Scientist: The target is a KOW domain-containing protein.

Target sequence: MESTARLKKLKGIKNGDTVQIKGQDFRVNSVESNKGSRSVRLELQGPDGGSVTFIGLPKARVQLATRAS

Starting minibinder sequence: MEEEAFREFLEEVRKELREIRKNSEDIKILRFEVGSYVFAGVRYRPKGEKRYRAAIFALGPDSPDYLERERELVNFIEDVLFN

This is the structural model for those sequences.
């Protein structure tokens, strides 16, 4: 299940992007970045309604799905 | 990764873990791979809910420094949750 990664920094992730985690596609429902914190918070939802909160530094990278959902 | 950014990141992680500890049951630490990167996080079930949720904490790309800091992050998660 390994692919050439399309890696994107968290600071460039937008609502509606699709992020791949462990071979599953998750849609980005919200992106939050507070002035008092450098961390980026992503709220992700899978196709079956599963919910994941992803918190990381703006320069941390995640794999994008090759195609939006 | 800059030391200041790492410390700020840990404080965000602490805040999230404190809320999870207060409001959730059946909390388990996750360690898994996404592509070539190793990630740490927690799986938890908020009180009054049947579904599990996950919080994943990302530090950045794989490197010698990153692996040491990932291990520090896992230890930090254990400390906040269980101490």
């Amino acid at each position: 299940m390994e692919s050439t990664a399309r890696l994107k920094k968290l600071k460039g992730i937008k609502n509606g992007d699709t992020v791949q985690i462990k071979g599953q596609d998750f849609r980005v429902n919200s992106v939050e970045s507070n002035k008092g914190s450098r961390s980026v918070r992503l709220e992700l939802q899978g196709p079956d309604g599963g919910s994941v909160t992803f918190i990381g530094l703006p320069k941390a990278r995640v794999q994008l799905a090759t195609r939006a959902s | 990764m800059e030391e200041e950014a790492f410390r700020e990141f840990l404080e965000e992680v602490r805040k999230e873990l404190r809320e999870i500890r207060k409001n959730s049951e059946d909390i388990k630490i996750l360690r898994f791979e996404v592509g070539s990167y190793v990630f740490a996080g927690v799986r938890y079930r908020p009180k009054g809910e049947k579904r599990y949720r996950a919080a994943i904490f990302a530090l950045g790309p794989d490197s010698p420094d990153y692996l040491e800091r990932e291990r520090e992050l896992v230890n930090f998660i254990e400390d906040v949750l269980f101490n």

Colleague: The structures and outcomes we discuss are all computed predictions, untested by experiment.

Scientist: What does Phe57→Leu do in the binder's third strand?

Colleague: It is predicted to weaken binding. Both side chains rest against target Ile55, and the binder even adds a backbone hydrogen bond to target Leu57, so the contacts don't explain the loss. Perhaps the broad ring covers Ile55 better. The starting design remains the parent, the one we build on.

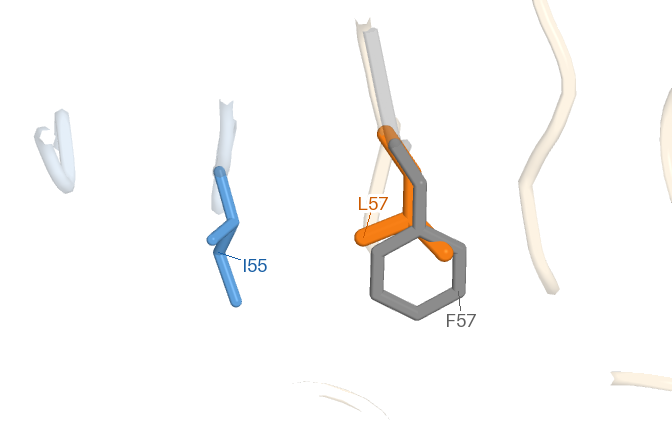
Phe57→Leu beside target Ile55, with the old side chain in gray, the new one in orange and the target in blue. In every panel, a dashed line is a polar contact in that particular model; the text follows the consensus of the predictions, so the two can differ.

Scientist: And Ile56→Met, next door?

Colleague: Expected affinity is about the same, so isoleucine stays. Methionine gives up contact with target Ile21 and Val52 but keeps the packing against Phe54 and the backbone hydrogen bonds to Thr53 and Ile55. That pairing of strands seems to tolerate another sizeable hydrophobic side chain.

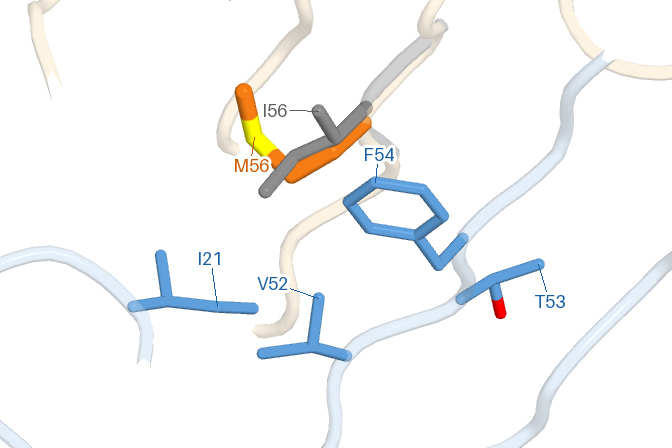
Ile56→Met with target Ile21, Val52, Thr53 and Phe54.

Scientist: What about Phe57→Ile/Gly60→Phe, in that strand and the following loop?

Colleague: Together they are expected to reduce affinity and are dropped. In the parent, Phe57 lies against target Ile55 and Gly60 grazes target Ala60. The variant cannot be placed reliably on the target, so its contacts are unknown, and neither substitution can be singled out.

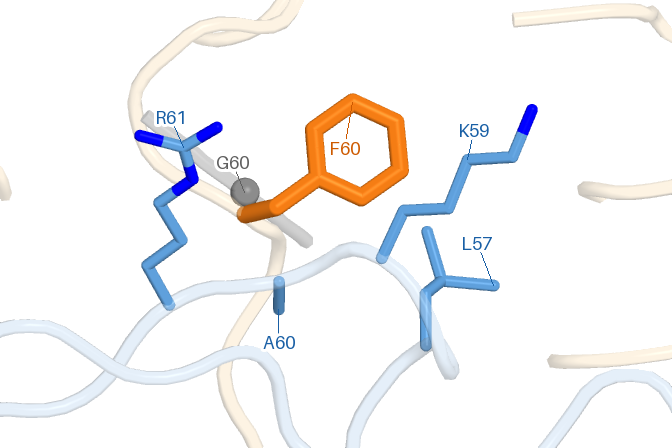
Gly60→Phe with target Leu57, Lys59, Ala60 and Arg61.

Scientist: How does Ala5→Ile fare in the binder's first helix?

Colleague: It is predicted to strengthen binding, and this design becomes the parent. Alanine hardly reaches target Arg38 and Leu57, whereas isoleucine packs against both. The larger side chain probably buries the leucine and the hydrocarbon stem of the arginine. Binder Ala58 also gains a backbone hydrogen bond to Leu57, although binder Glu12 loses its packing against target Ser37.

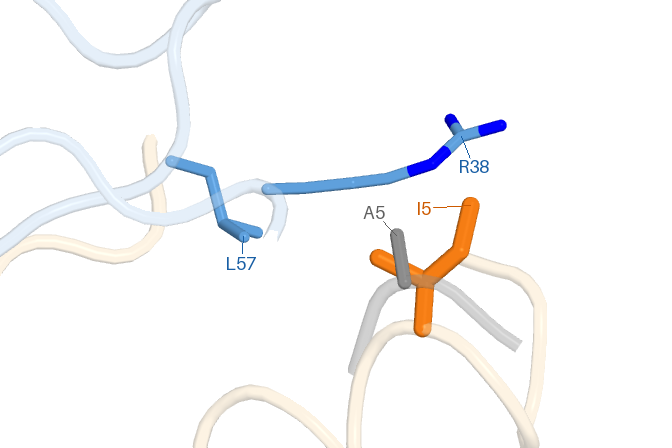
Ala5→Ile beside target Arg38 and Leu57.

Scientist: Then Glu12→His/Tyr37→Glu, in the first helix and second strand?

Colleague: Predicted binding hardly moves, and neither is kept. His12 hydrogen-bonds to target Ser37 and leans on Ile55, both of which glutamate only brushed. Meanwhile, Glu37 gives up the tyrosine's packing against target Leu7 and Arg61. A gain may be cancelling a loss, but the pair cannot show that.

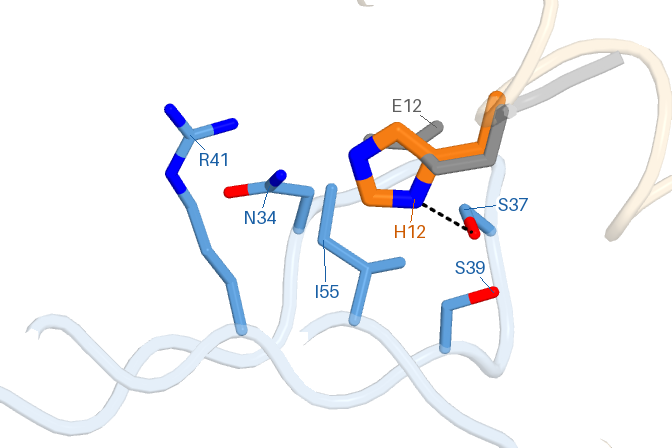
Glu12→His near target Ser37, Ser39, Arg41 and Ile55.

Scientist: What happens with Ile5→Leu?

Colleague: Affinity is expected to stay level, so the parent keeps Ile5. Leucine covers the same target residues, Arg38 and Leu57. This suggests that hydrophobic bulk matters more here than where the side chain branches.

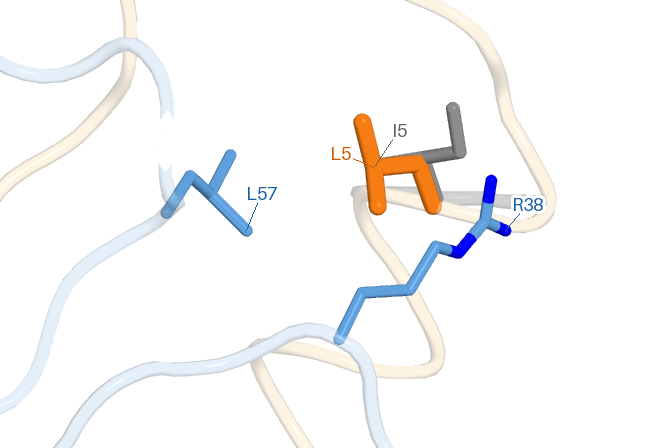
Ile5→Leu with target Arg38 and Leu57.

Scientist: And Arg51→Gln/Ile56→Ser, in a loop and the third strand?

Colleague: That design is predicted to weaken binding sharply and is set aside. Arg51 hydrogen-bonds to the backbone of target Asp48 and lies against Gly49, while the shorter glutamine merely skims Gly49. Ser56 preserves the strand pairing and still meets target Phe54, but a small polar group presumably shields that ring poorly. Binder Tyr37 also loses touch with target Leu7. Either substitution, or both, could be responsible.

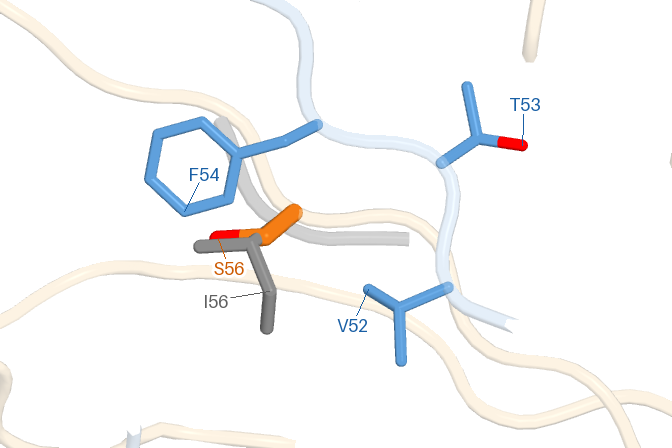
Ile56→Ser opposite target Val52, Thr53 and Phe54.

Scientist: What does Arg51→Lys do alone?

Colleague: It leaves predicted binding essentially unchanged, and arginine stays. Lysine no longer packs against target Gly49 but still donates a hydrogen bond to the Asp48 backbone. Either long, positively charged side chain appears to serve.

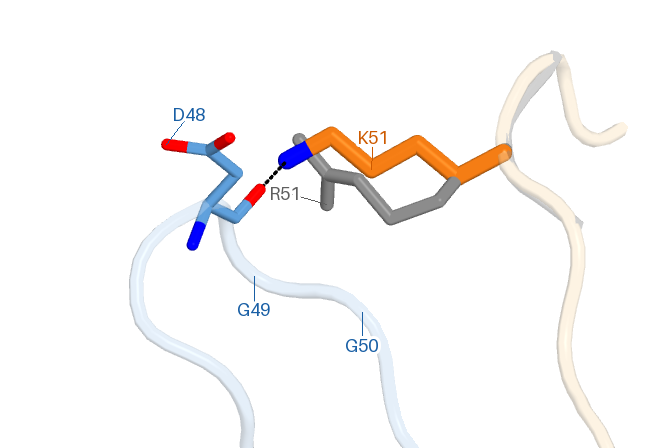
Arg51→Lys near target Asp48, Gly49 and Gly50.

Scientist: How about Phe9→Ile/Glu16→Val, both in the first helix?

Colleague: They are expected to reduce affinity greatly, so the parent stands. Phe9 spans target Ile55, Gly56 and Leu57, of which isoleucine reaches only Leu57. Valine loses Glu16's salt bridge to target Arg41 and most of its contact with Ile55. Both newcomers also branch at the beta carbon, which helices tend to disfavor. How the cost divides between them is unclear.

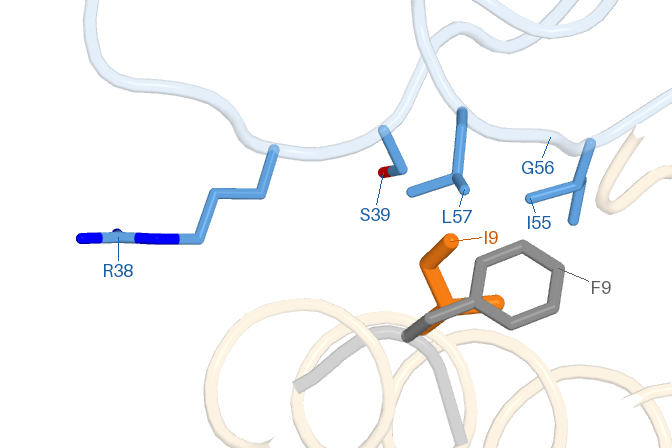
Phe9→Ile with target Ile55, Gly56 and Leu57.

Scientist: What comes of Gly60→Glu, in the loop after the third strand?

Colleague: This substitution is expected to enhance affinity, and it is carried forward. Glycine has only a glancing contact with target Ala60. Glutamate packs against target Leu57 and Lys59 and hydrogen-bonds to the Lys59 backbone. Its negative charge may also suit the nearby lysine, although no salt bridge is modelled between them.

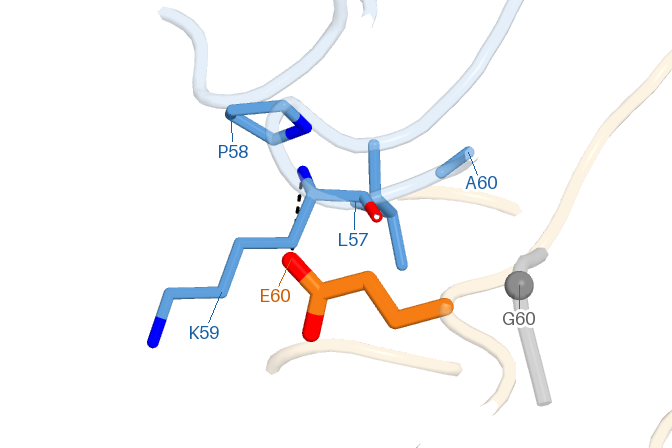
Gly60→Glu beside target Leu57, Pro58, Lys59 and Ala60.

Scientist: And Glu60→Arg?

Colleague: Arginine is predicted to weaken binding, so Glu60 stays. It still touches target Lys59, but the backbone hydrogen bond and the packing against Leu57 are gone. It also puts a positive charge close to that lysine, which probably adds repulsion.

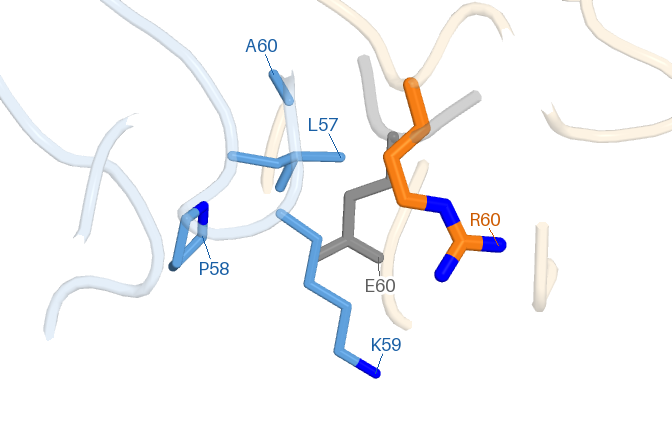
Glu60→Arg with the target loop from Leu57 to Ala60.

Scientist: What about Ala58→Lys/Glu60→Asp, in the third strand and that loop?

Colleague: The pair is expected to reduce affinity and is not retained. Lys58 keeps alanine's backbone bonds and its contact with target Phe54, and also reaches Ala60. Asp60 still meets target Lys59 but loses the hydrogen bond and the Leu57 contact, plausibly because it is a carbon shorter. The cost could lie there or in placing a charged lysine beside a hydrophobic patch.

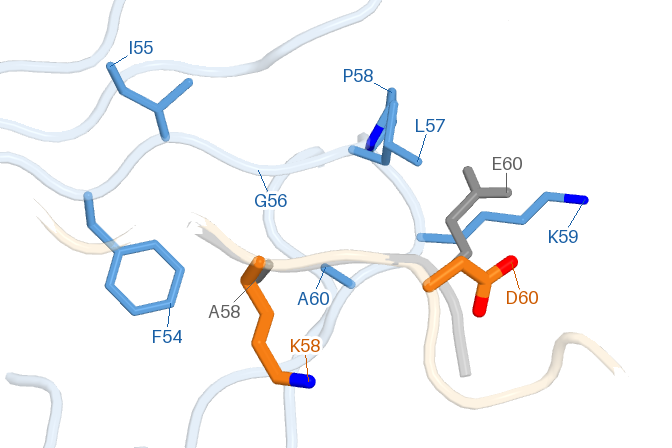
Ala58→Lys/Glu60→Asp along the target segment from Phe54 to Ala60.

Scientist: How do the loop substitutions Arg51→Lys/Pro61→Ile fare?

Colleague: No real change in binding is predicted, and the parent is kept. Here Lys51 reproduces arginine's contacts with target Asp48 and Gly49. Pro61 only skirts target Lys59, Ala60 and Arg61, and isoleucine finds no lasting partner, so that position seems to contribute little.

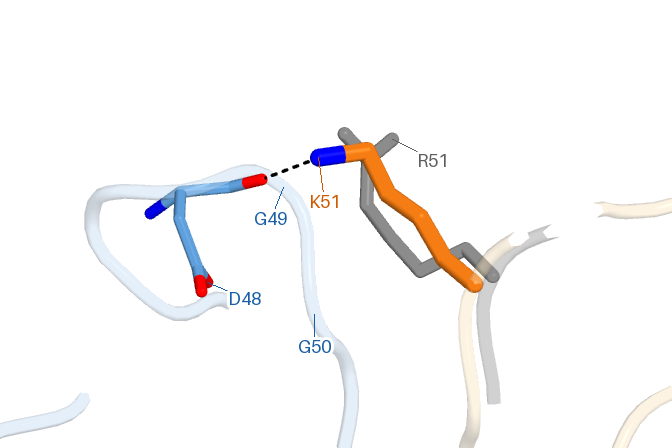
Arg51→Lys beside target Asp48, Gly49 and Gly50.

Scientist: And Arg53→His/Glu60→Leu, in the third strand and the loop beyond?

Colleague: They are predicted to weaken binding substantially, and both are dropped. Binder residue 53 scarcely meets target Ser51 in either form. Leu60 packs against target Leu57, Lys59 and Ala60, but its side chain cannot make glutamate's hydrogen bond. Binder Ala58 also loses its backbone bond to Leu57. Those polar losses may outweigh the added packing, though histidine could share the blame.

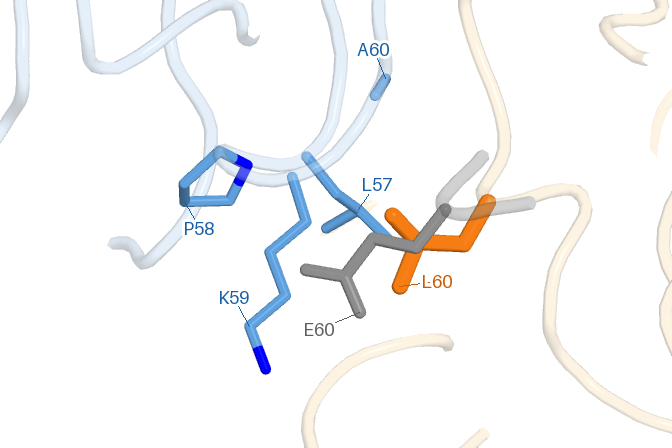
Glu60→Leu with target Leu57, Pro58, Lys59 and Ala60.

Scientist: What does Glu2→Asp/Phe39→Tyr do, near the binder's N terminus and in its second strand?

Colleague: This design is expected to enhance affinity markedly and becomes the parent. Tyr39 keeps phenylalanine's packing against target Phe54, and now also rests on Arg61 and hydrogen-bonds to its backbone, presumably through the added hydroxyl. In the binder's first strand, Glu33 gains a backbone hydrogen bond with target Lys22, and Val34 trades target Gln63 for Ile21 and Val62. Residue 2 has no persistent target contact before or after, so tyrosine is the likelier cause, although no design isolates it.

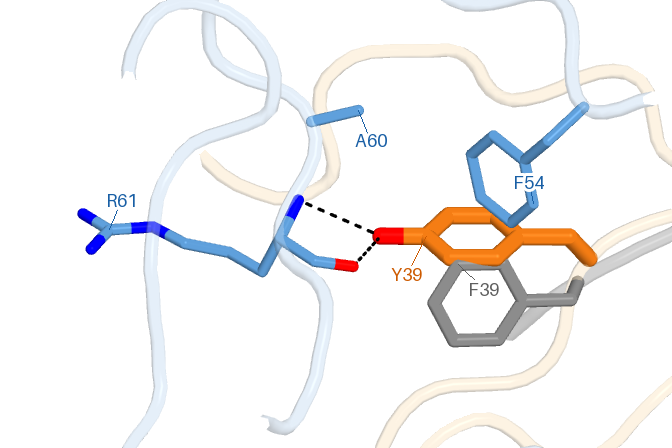
Phe39→Tyr near target Phe54, Ala60 and Arg61.

Scientist: What about Ala58→Phe in the third strand?

Colleague: It is predicted to weaken binding, so alanine stays. The ring keeps the existing contacts and adds target Leu10, Ala60 and Val62. However, binder Glu33 loses its bond to target Lys22, and binder Val34 leaves target Ile21 and Val62. A bulky, rigid group may win local contacts by displacing the binder's first strand.

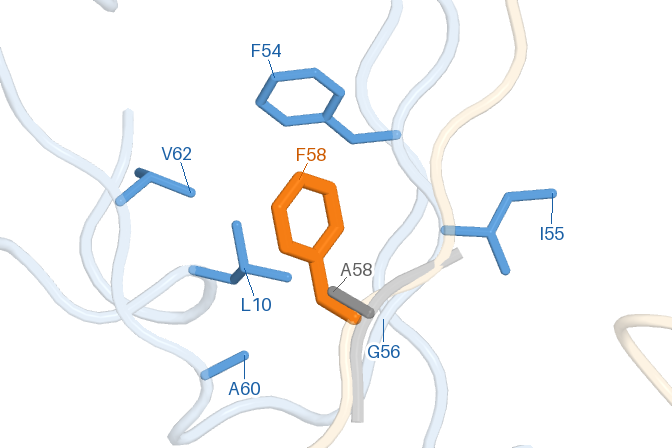
Ala58→Phe among target Leu10, Phe54, Ala60 and Val62.

Scientist: And Arg31→Gln in the first strand?

Colleague: Expected affinity is much the same, and the substitution is not adopted. Arginine only grazes target Lys22 and glutamine has no stable contact, as fits a position on the rim of the interface.

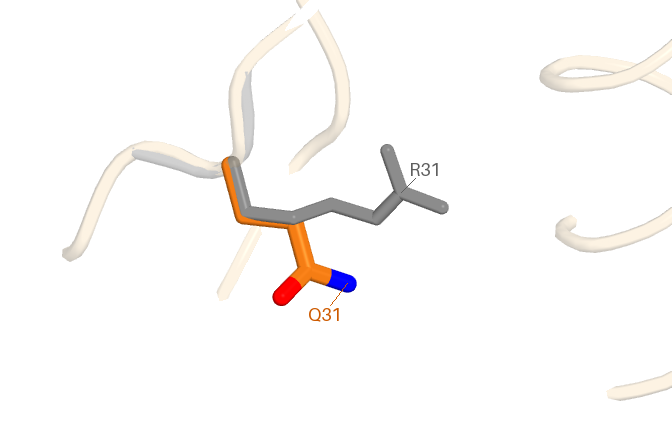
Arg31→Gln, with no target residue close enough to be drawn.

Scientist: How does Ala58→Met compare with the parent?

Colleague: The two are about even in predicted binding, so Ala58 remains. Methionine keeps the strand pairing and target Phe54 while adding Leu10 and Ala60. In exchange, binder Val34, Tyr37 and Tyr39 lose their packing against target Ile21, Leu7 and Phe54, respectively. Its flexible chain may fit more easily than a phenylalanine ring, but it brings no net benefit.

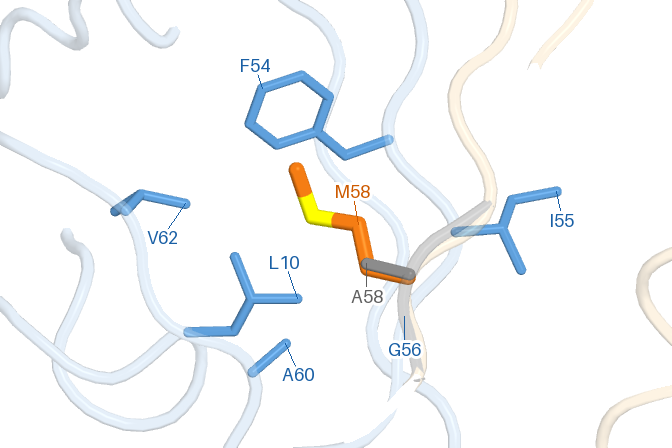
Ala58→Met with target Leu10, Phe54, Ala60 and Val62.

Scientist: What happens with Ala54→Asn, earlier in that strand?

Colleague: Binding is predicted to hold steady, and the parent is unchanged. Asparagine loses alanine's packing against target Val52 but keeps the backbone hydrogen bonds to Ser51 and Thr53. The main chain probably does most of the work here.

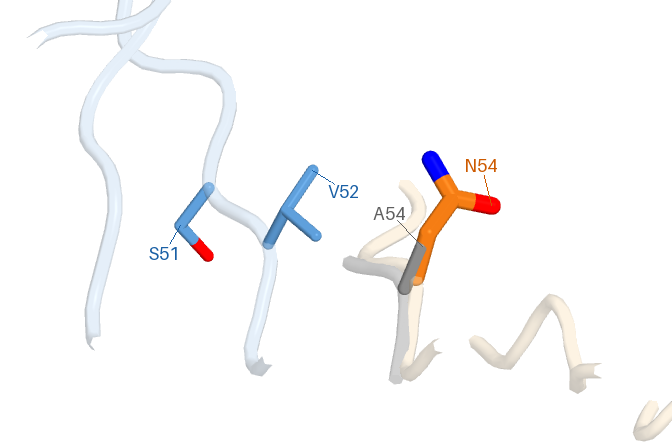
Ala54→Asn beside target Ser51 and Val52.

Scientist: Which design is best overall?

Colleague: The one carrying Glu2→Asp/Ala5→Ile/Phe39→Tyr/Gly60→Glu. It is predicted to bind far more strongly than the starting design, and its interface is modelled with confidence.

Final sequence: MDEEIFREFLEEVRKELREIRKNSEDIKILRFEVGSYVYAGVRYRPKGEKRYRAAIFALEPDSPDYLERERELVNFIEDVLFN

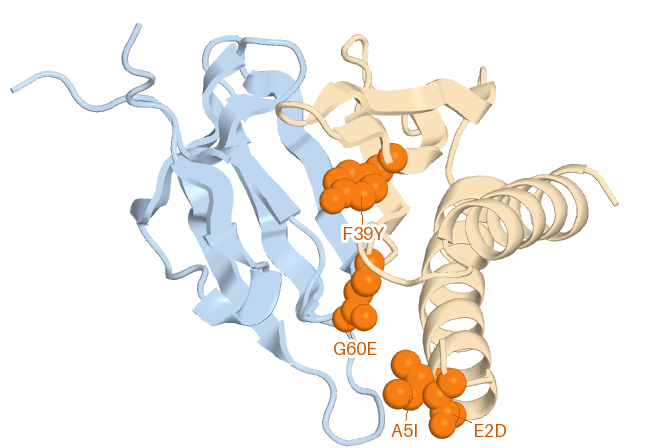
The whole final complex, with the target in pale blue, the binder in pale orange and the side chains that differ from the start as orange spheres.

Scientist: So what does this target want from a binder?

Colleague: The predictions favor a strand that pairs with the target backbone from Ser51 to Leu57, through binder positions 54, 56 and 58, surrounded by hydrophobic side chains. That means isoleucine or methionine at 56, phenylalanine at 57, and isoleucine or leucine at 5, while alanine is enough at 58. They also favor keeping binder Phe9 and Glu16 over target Ile55, with the salt bridge to Arg41, although those two were only changed together.

Around that core, the preferred polar groups reach the target's backbone: glutamate at 60 for Lys59, arginine or lysine at 51 for Asp48, and probably tyrosine at 39 for Arg61.

The predictions argue against arginine at 60, leucine at 57 and phenylalanine at 58. Evidence from paired substitutions also counsels caution with serine at 56, glutamine at 51, and aspartate, leucine or phenylalanine at 60. Extra local packing is not favored when it costs the hydrogen bonds that hold the binder to the target's backbone.